# Redesigning a minibinder against an LprI-like domain

The target is the lysozyme inhibitor LprI-like N-terminal domain-containing protein from Acetobacteraceae.

Target sequence: MTRAALVALALLLPGPVLAQQRAQSAPRPDPLAQQVEQNIRTCIGSSQDMSLVARCMDSQRAVVAPRLDNAVERMLATQADPARRAGLAGVQAAWAQYRDARCDFAGTNPERGADAAADRAACLLQFDLGRTLEIEQLLAPPPPPPAQAPQRQQQRR

Starting binder, the initial reference: MTEEEILEKARERGGFPEQSEEEVEKFQRNIRKIDFDDPEKAVEVLLKNGQEHFLYSLFILIRDHLKRKGNKEQLEKVKKIFFEILEK

In silico complex, binder last:
Amino acid sequence: MTRAALVALALLLPGPVLAQQRAQSAPRPDPLAQQVEQNIRTCIGSSQDMSLVARCMDSQRAVVAPRLDNAVERMLATQADPARRAGLAGVQAAWAQYRDARCDFAGTNPERGADAAADRAACLLQFDLGRTLEIEQLLAPPPPPPAQAPQRQQQRR
Amino acid sequence: MTEEEILEKARERGGFPEQSEEEVEKFQRNIRKIDFDDPEKAVEVLLKNGQEHFLYSLFILIRDHLKRKGNKEQLEKVKKIFFEILEK
């Protein structure tokens, strides 16, 4: 039996075993968020024109939009019962109404002047990006146990 | 014709393929030229630049813009424009 081997392994790696169990729930790097941030930085360049900043953010929101729509469609498809599916669609609609109201509030602050357009665009992008990632994480398979060989998730079809 | 029908046709035509960094940068340059109050010209900009795979995204942005302004007549016109383009 391996109990003596487990004691020897614990002596070699006592902290990592416990840290591995807690790290199972740690967030992974988010490639979509990194891509969005880089694309916005590239689009803005060194400009201080807040209208251009807003347009750059709008363009990334447009890139995210089909991914958000696909994530929502997949989320709804998890509910075989039509009443449950309709209820979940209502939750998504309420989220969208909240986003719109919250971002319109951010975009209509008269003390912000020219910055308000960028404030609205940033707000909308963050909501759509955050919701996309939240739904995709809910749809992801459970992570593998820490002792299993990792799979390369980046080379999917 | 409904918004859902238009979005379904756009999904069928292009799907959601992985978009290259170069295609996204090109879309960003094109969308900076777009007047969301002139949807016919907006569509022309994407088509002239070979970016019809972004028509789904463009529809979403123009639709939301027009709904916010309460411009129902222009919204119906945009739906017709997109539906006709996606029928090809």
């Amino acid at each position: 039996m391996t109990r003596a081997a487990l004691v020897a392994l614990a002596l070699l790696l006592p902290g990592p075993v416990l840290a591995q169990q807690r790290a199972q729930s740690a967030p992974r790097p988010d490639p979509l968020a990194q891509q969005v941030e880089q694309n916005i930085r590239t689009c803005i360049g060194s400009s201080q024109d807040m209208s251009l900043v807003a347009r750059c953010m709008d363009s990334q929101r447009a890139v995210v939009a089909p991914r958000l729509d696909n994530a929502v469609e997949r989320m709804l498809a998890t509910q075989a019962d039509p009443a449950r599916r309709a209820g979940l669609a209502g939750v998504q609609a309420a989220w969208a109404q909240y986003r719109d109201a919250r971002c319109d509030f951010a975009g209509t602050n008269p003390e912000r002047g020219a910055d308000a357009a960028a404030d609205r665009a940033a707000c909308l992008l963050q909501f759509d990006l955050g919701r996309t990632l939240e739904i995709e994480q809910l749809l992801a398979p459970p992570p593998p146990p820490p002792a299993q060989a990792p799979q390369r998730q980046q080379q999917r079809r | 014709m409904t918004e859902e029908e238009i979005l379904e046709k756009a999904r069928e035509r292009g799907g959601f393929p992985e978009q290259s960094e170069e295609e996204v940068e090109k879309f960003q340059r094109n969308i900076r030229k777009i007047d969301f109050d002139d949807p016919e010209k907006a569509v022309e900009v994407l088509l002239k630049n070979g970016q019809e795979h972004f028509l789904y995204s463009l529809f979403i942005l123009i639709r939301d813009h027009l709904k916010r302004k309460g411009n129902k007549e222009q919204l119906e016109k945009v739906k017709k424009i997109f539906f006709e383009i996606l029928e090809k």

All structures and binding changes described here are computed, not measured.

## Trial 1: F27Y

Problem: F27, in the binder's second helix, rests against target A62 and V63. What does adding a hydroxyl with F27Y do?

Solution: It is predicted to weaken binding greatly. The model finds no reliable pose, so the new contacts are unknown. A polar hydroxyl may be a poor match for this nonpolar patch.

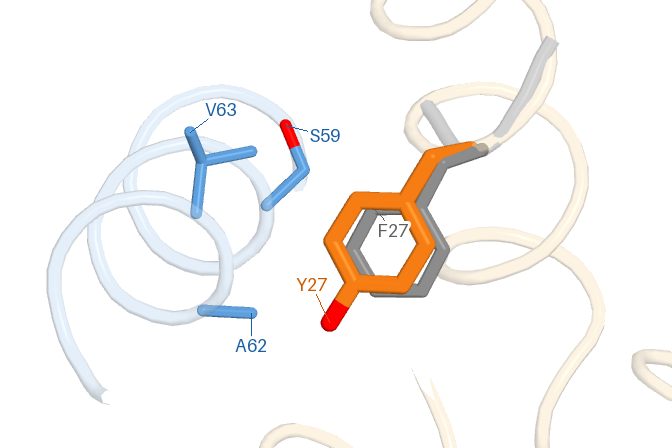
F27Y, overlaid on the earlier design's pose near target S59, A62 and V63, with the old side chain gray, the new one orange and target residues blue. These views use one predicted model apiece and draw its polar contacts as dashes; the text counts only contacts that most of the models share.

## Trial 2: I31V+S57I

Problem: Binder I31, in helix 2, touches target R55 and S59, with a backbone hydrogen bond to R55. Binder S57, in helix 4, lies against target A62 and hydrogen-bonds to its backbone. How does I31V+S57I fare?

Solution: The calculation strongly disfavors the pair and cannot place the binder with confidence. Valine may leave a gap, or isoleucine may crowd target A62, but the effects cannot be separated.

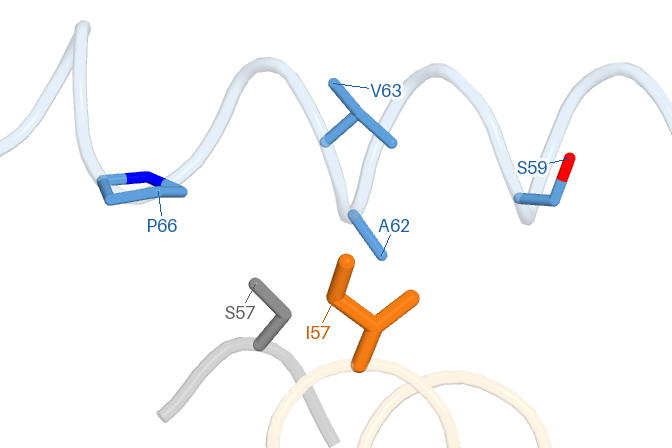
S57I near target S59, A62, V63 and P66.

## Trial 3: R32Y+I34M

Problem: Binder R32, in helix 2, touches target C43 and L52 and hydrogen-bonds to the C43 backbone. Binder I34, in the following loop, makes a backbone hydrogen bond to target R55. What follows from R32Y+I34M?

Solution: This variant is less likely to bind, by the model. Its pose is too uncertain for contacts to explain why.

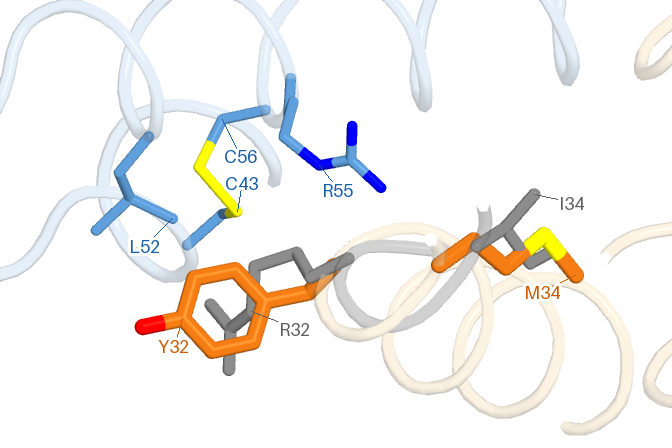
R32Y+I34M near target C43, L52, R55 and C56.

## Trial 4: Q19F

Problem: Q19, in a binder loop, only grazes target V63. What happens with Q19F?

Solution: The change is predicted to strengthen binding greatly. F19 lies against target V63 and P66, probably covering nonpolar surface that glutamine used poorly. Elsewhere, binder R68 gains a salt bridge with target D104. This variant becomes the reference.

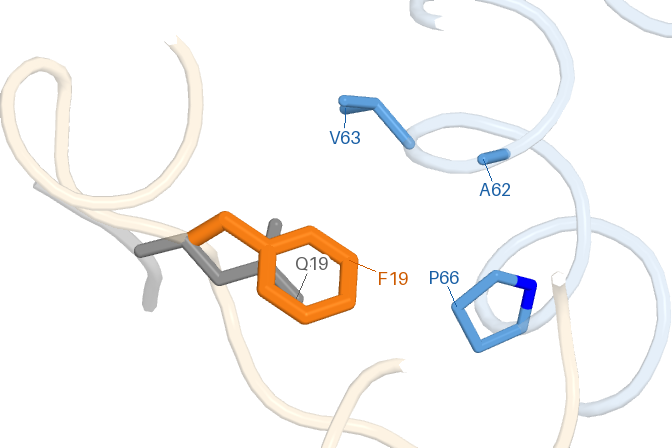
Q19F near target A62, V63 and P66.

## Trial 5: I31V+R32S

Problem: Binder I31 now contacts target D58 and S59, while binder R32 touches target L52 and hydrogen-bonds to the C43 backbone. What does shortening both with I31V+R32S do?

Solution: The pair is predicted to be highly deleterious. V31 only brushes target S59, S32 has no lasting contact, and binder F19 loses target P66. The shorter side chains probably leave this face underfilled, though neither can be blamed alone.

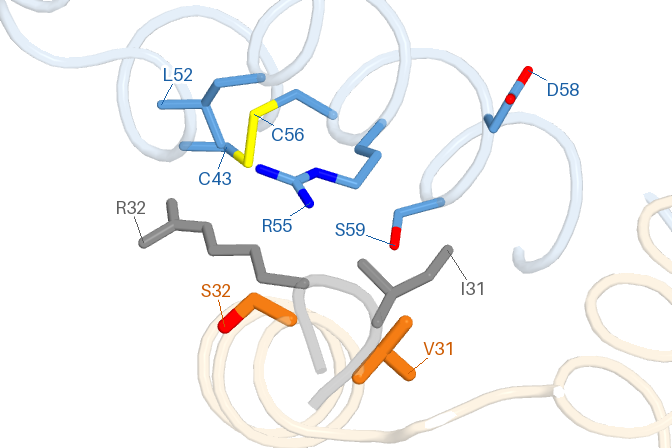
I31V+R32S near target C43, L52, R55, C56, D58 and S59.

## Trial 6: D64T

Problem: Binder D64, in helix 4, forms a salt bridge with target R61. How does D64T compare?

Solution: The calculation disfavors it. T64 hydrogen-bonds to target R61, but a neutral hydroxyl probably cannot replace the attraction between opposite charges.

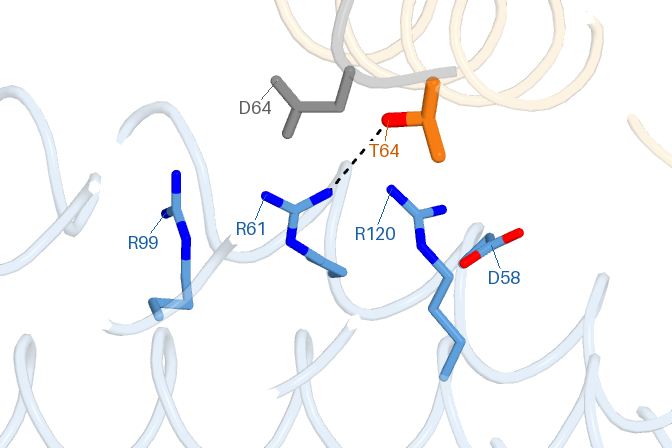
D64T near target D58, R61, R99 and R120.

## Trial 7: R32L+R68H

Problem: Binder R32 touches target L52 and bonds to the C43 backbone. Binder R68, in helix 4, forms a salt bridge with target D104 but lies against the similarly charged target R120. What is the effect of R32L+R68H?

Solution: Together they are predicted to be beneficial. L32 keeps the contact with target L52, while H68 touches and hydrogen-bonds to both target D104 and R120. Leucine suits a nonpolar neighbor, and mostly uncharged histidine may relieve repulsion, so either could contribute. Both enter the reference.

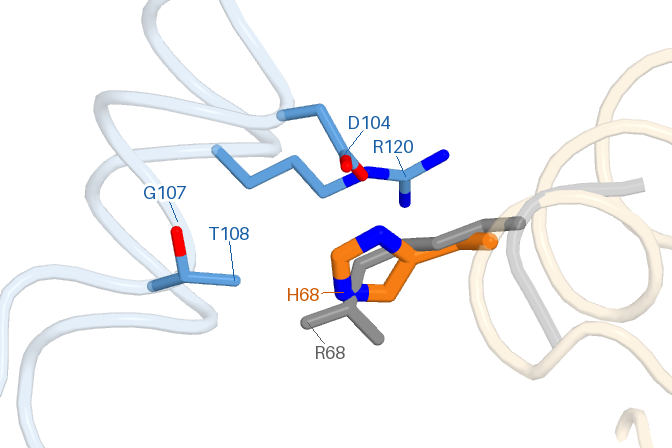
R68H near target D104, G107, T108 and R120.

## Trial 8: I60L+L61A

Problem: In binder helix 4, I60 skims target R61 and A65, and L61 rests against target D58 and R61. What does I60L+L61A do?

Solution: The model makes this variant far less likely to bind. L60 settles against target A65, but A61 has no persistent contact. Losing leucine's coverage at 61 is a plausible cause, although neither change is tested alone.

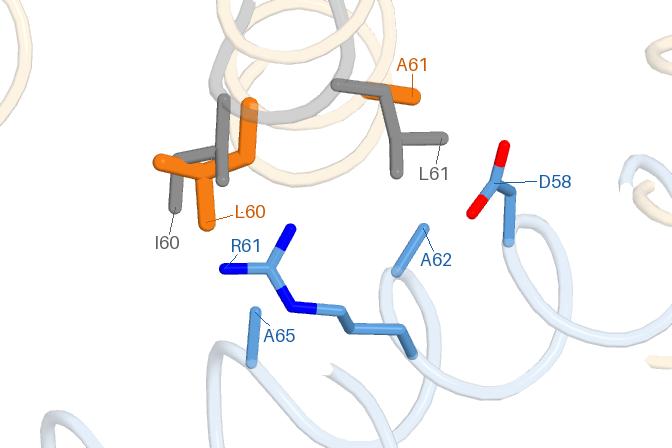
I60L+L61A near target D58, R61, A62 and A65.

## Trial 9: H68D

Problem: Binder H68 hydrogen-bonds to target D104 and R120. What happens when H68D puts a negative charge there?

Solution: A large weakening of binding is predicted. D68 forms a salt bridge with target R120 but sits close to the negative target D104. With opposite charges side by side, attracting one apparently means repelling the other, and the ring's contact surface is lost too.

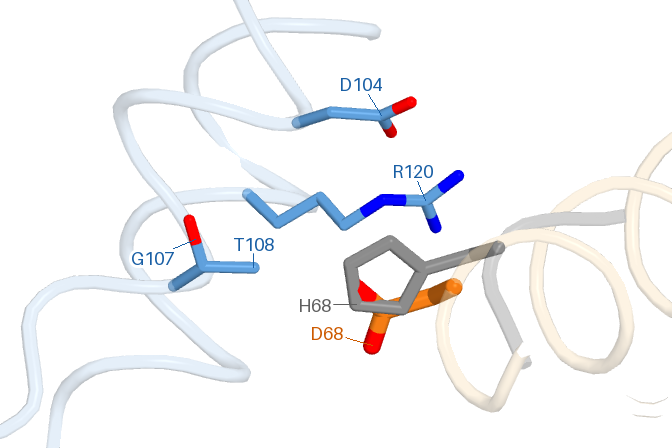
H68D near target D104, G107, T108 and R120.

## Trial 10: I34Y+F36A

Problem: In the loop after binder helix 2, I34 makes a backbone hydrogen bond to target R55, and F36 leans on the same arginine. How does I34Y+F36A fare?

Solution: The pair is predicted to be harmful. Neither new residue keeps a stable contact, the pose shifts, and binder R11 loses its salt bridge with target D69. The loop may help position the binder, but the responsible change is unclear.

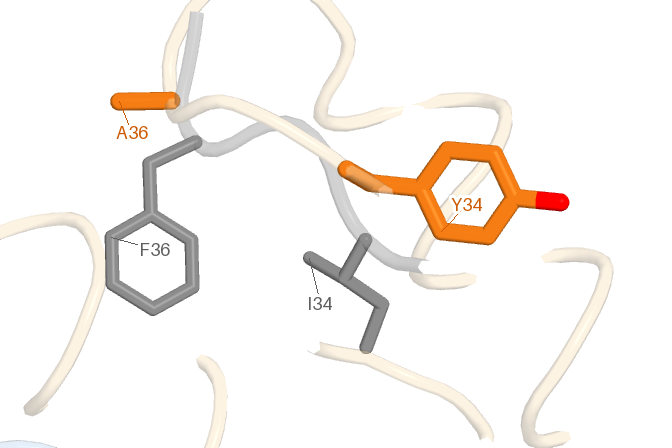
I34Y+F36A, with the old binder overlaid on the new pose and no target residue near enough to draw.

## Trial 11: I31M

Problem: Binder I31 touches target R55, D58 and S59, with a backbone hydrogen bond to R55. What does I31M do?

Solution: It is predicted to be neutral. M31 reaches the same target residues without the hydrogen bond, suggesting that another sizable nonpolar side chain can fill this space. The reference keeps I31.

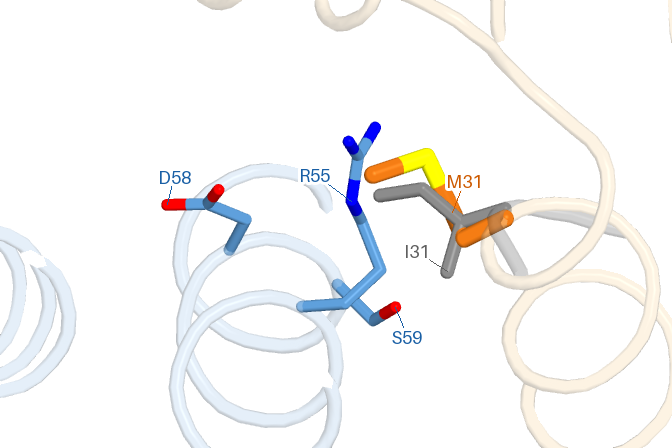
I31M near target R55, D58 and S59.

## Trial 12: H53R+H68W

Problem: In binder helix 4, H53 has no regular target contact, while H68 touches and hydrogen-bonds to target D104 and R120. What follows from H53R+H68W?

Solution: The calculation favors the pair. R53 also makes no lasting contact, whereas W68 gives up the hydrogen bonds and spreads across target D104, G107, T108, A117 and R120. That broad, uncharged coverage may explain the gain, but an indirect role for R53 cannot be excluded. Binder E18 also gains a salt bridge with target R67. Both changes join the reference.

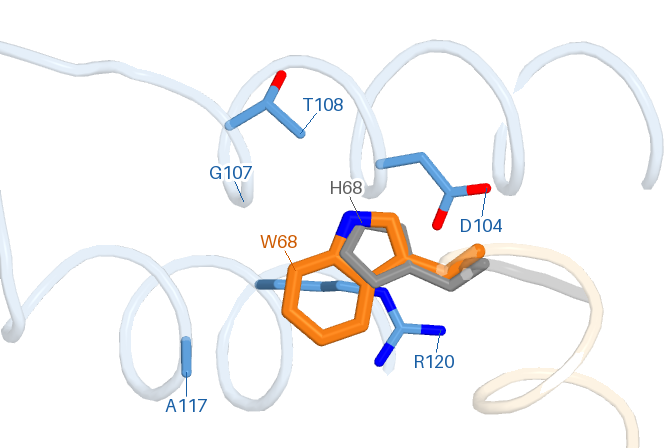
H68W near target D104, G107, T108, A117 and R120.

## Trial 13: F36Q

Problem: The ring of binder F36 lies against target R55 and D58. How does a polar replacement, F36Q, compare?

Solution: It is predicted to weaken binding. Q36 hydrogen-bonds to target D58, but its contact with R55 disappears, as does binder I34's backbone bond to that arginine. An aromatic face probably suits the arginine better than an amide does.

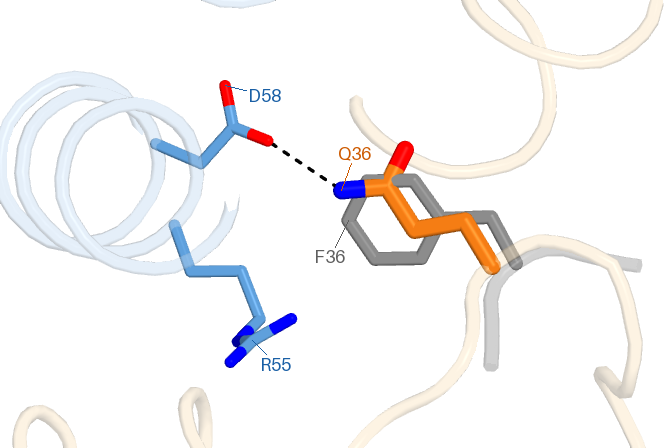
F36Q near target R55 and D58.

## Trial 14: F36Q+D64T

Problem: Binder F36 covers target R55 and D58. Binder D64 pairs with target R61, makes a backbone hydrogen bond to R120 and sits near the negative D100. What does F36Q+D64T do?

Solution: The combination is strongly disfavored by the calculation, more so than F36Q alone. Q36 hydrogen-bonds to target D58, and T64 to R61 and R120. The salt bridge with R61 seems to outweigh any relief from removing a charge near D100.

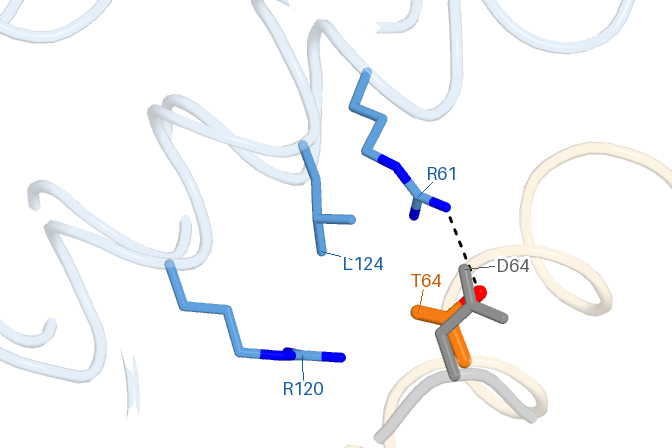
D64T near target R61, R120 and L124.

## Trial 15: F36N

Problem: Binder F36 rests on target R55 and D58. What happens with the shorter amide of F36N?

Solution: The change is predicted to be deleterious. N36 makes no sustained contact, and binder I31 loses touch with target R55. As with glutamine, the missing ring is the likely reason.

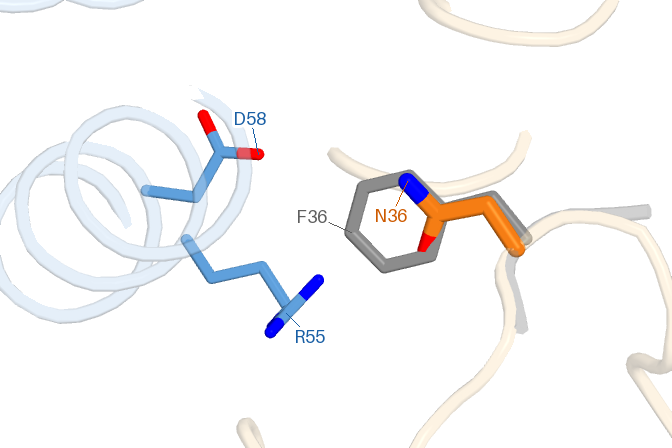
F36N near target R55 and D58.

## Trial 16: F27Y

Problem: In the current reference, binder F27 contacts target S59 and A62. How does F27Y fare in this setting?

Solution: The variant is less likely to bind, by the model, though the drop is smaller than in trial 1. Y27 touches the same target residues, so its contacts do not explain the loss. The hydroxyl may be partly buried without a partner.

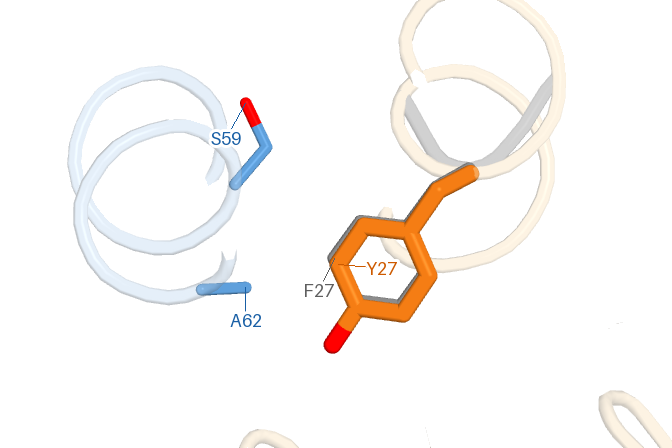
F27Y near target S59 and A62.

## Trial 17: S57G

Problem: Binder S57 lies against target A62 and hydrogen-bonds to its backbone. What does removing the side chain with S57G do?

Solution: It is predicted to be harmless, with no clear gain. G57 only grazes target A62 and A65, so the serine's hydrogen bond appears dispensable. The reference keeps S57.

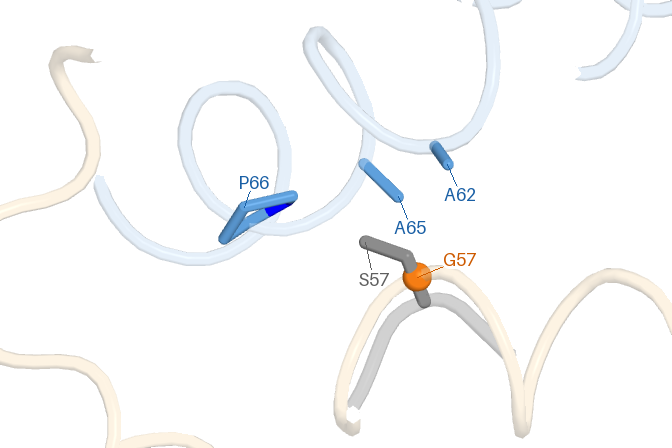
S57G near target A62, A65 and P66.

## The final design

The best design is the reference from trial 12, carrying Q19F+R32L+H53R+R68W relative to the start. Its modelled interface is confident, and it is predicted to bind much more strongly than the starting binder.

Final sequence: MTEEEILEKARERGGFPEFSEEEVEKFQRNILKIDFDDPEKAVEVLLKNGQERFLYSLFILIRDHLKWKGNKEQLEKVKKIFFEILEK

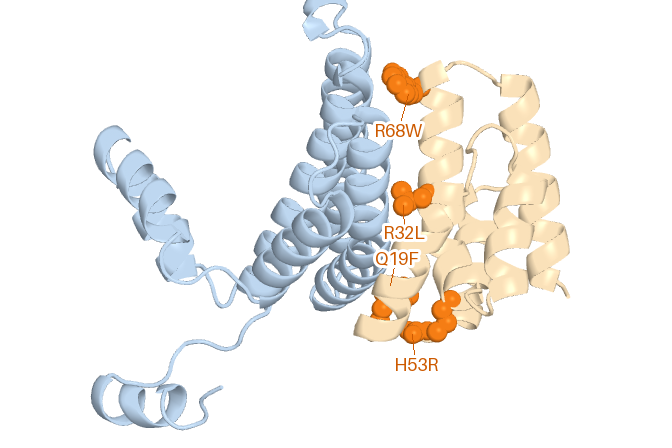
The whole final complex, with the target pale blue, the binder pale orange and side chains that differ from the start shown as orange spheres.

## What this target wants from a binder

The predictions favor nonpolar coverage along the target helix running from L52 to P66. Binder F19 over target V63 and P66 has the clearest support. They also favor phenylalanine over tyrosine at binder 27, and over either amide at binder 36, beside target R55 and D58. Isoleucine and methionine both suit binder 31. Binder L32 and L61 look useful, though the evidence comes only from paired changes.

Charge preferences depend on the site. The model favors aspartate at binder 64, opposite target R61. At binder 68, between target D104 and R120, the favored variants carry an uncharged ring, with tryptophan in the best, although its contribution is not isolated. Binder 57, against target A62, tolerates the small serine or glycine.

The predictions argue against shrinking the nonpolar contact residues, placing aspartate beside target D104, and trading an aromatic contact or the salt bridge with target R61 for a lone hydrogen bond.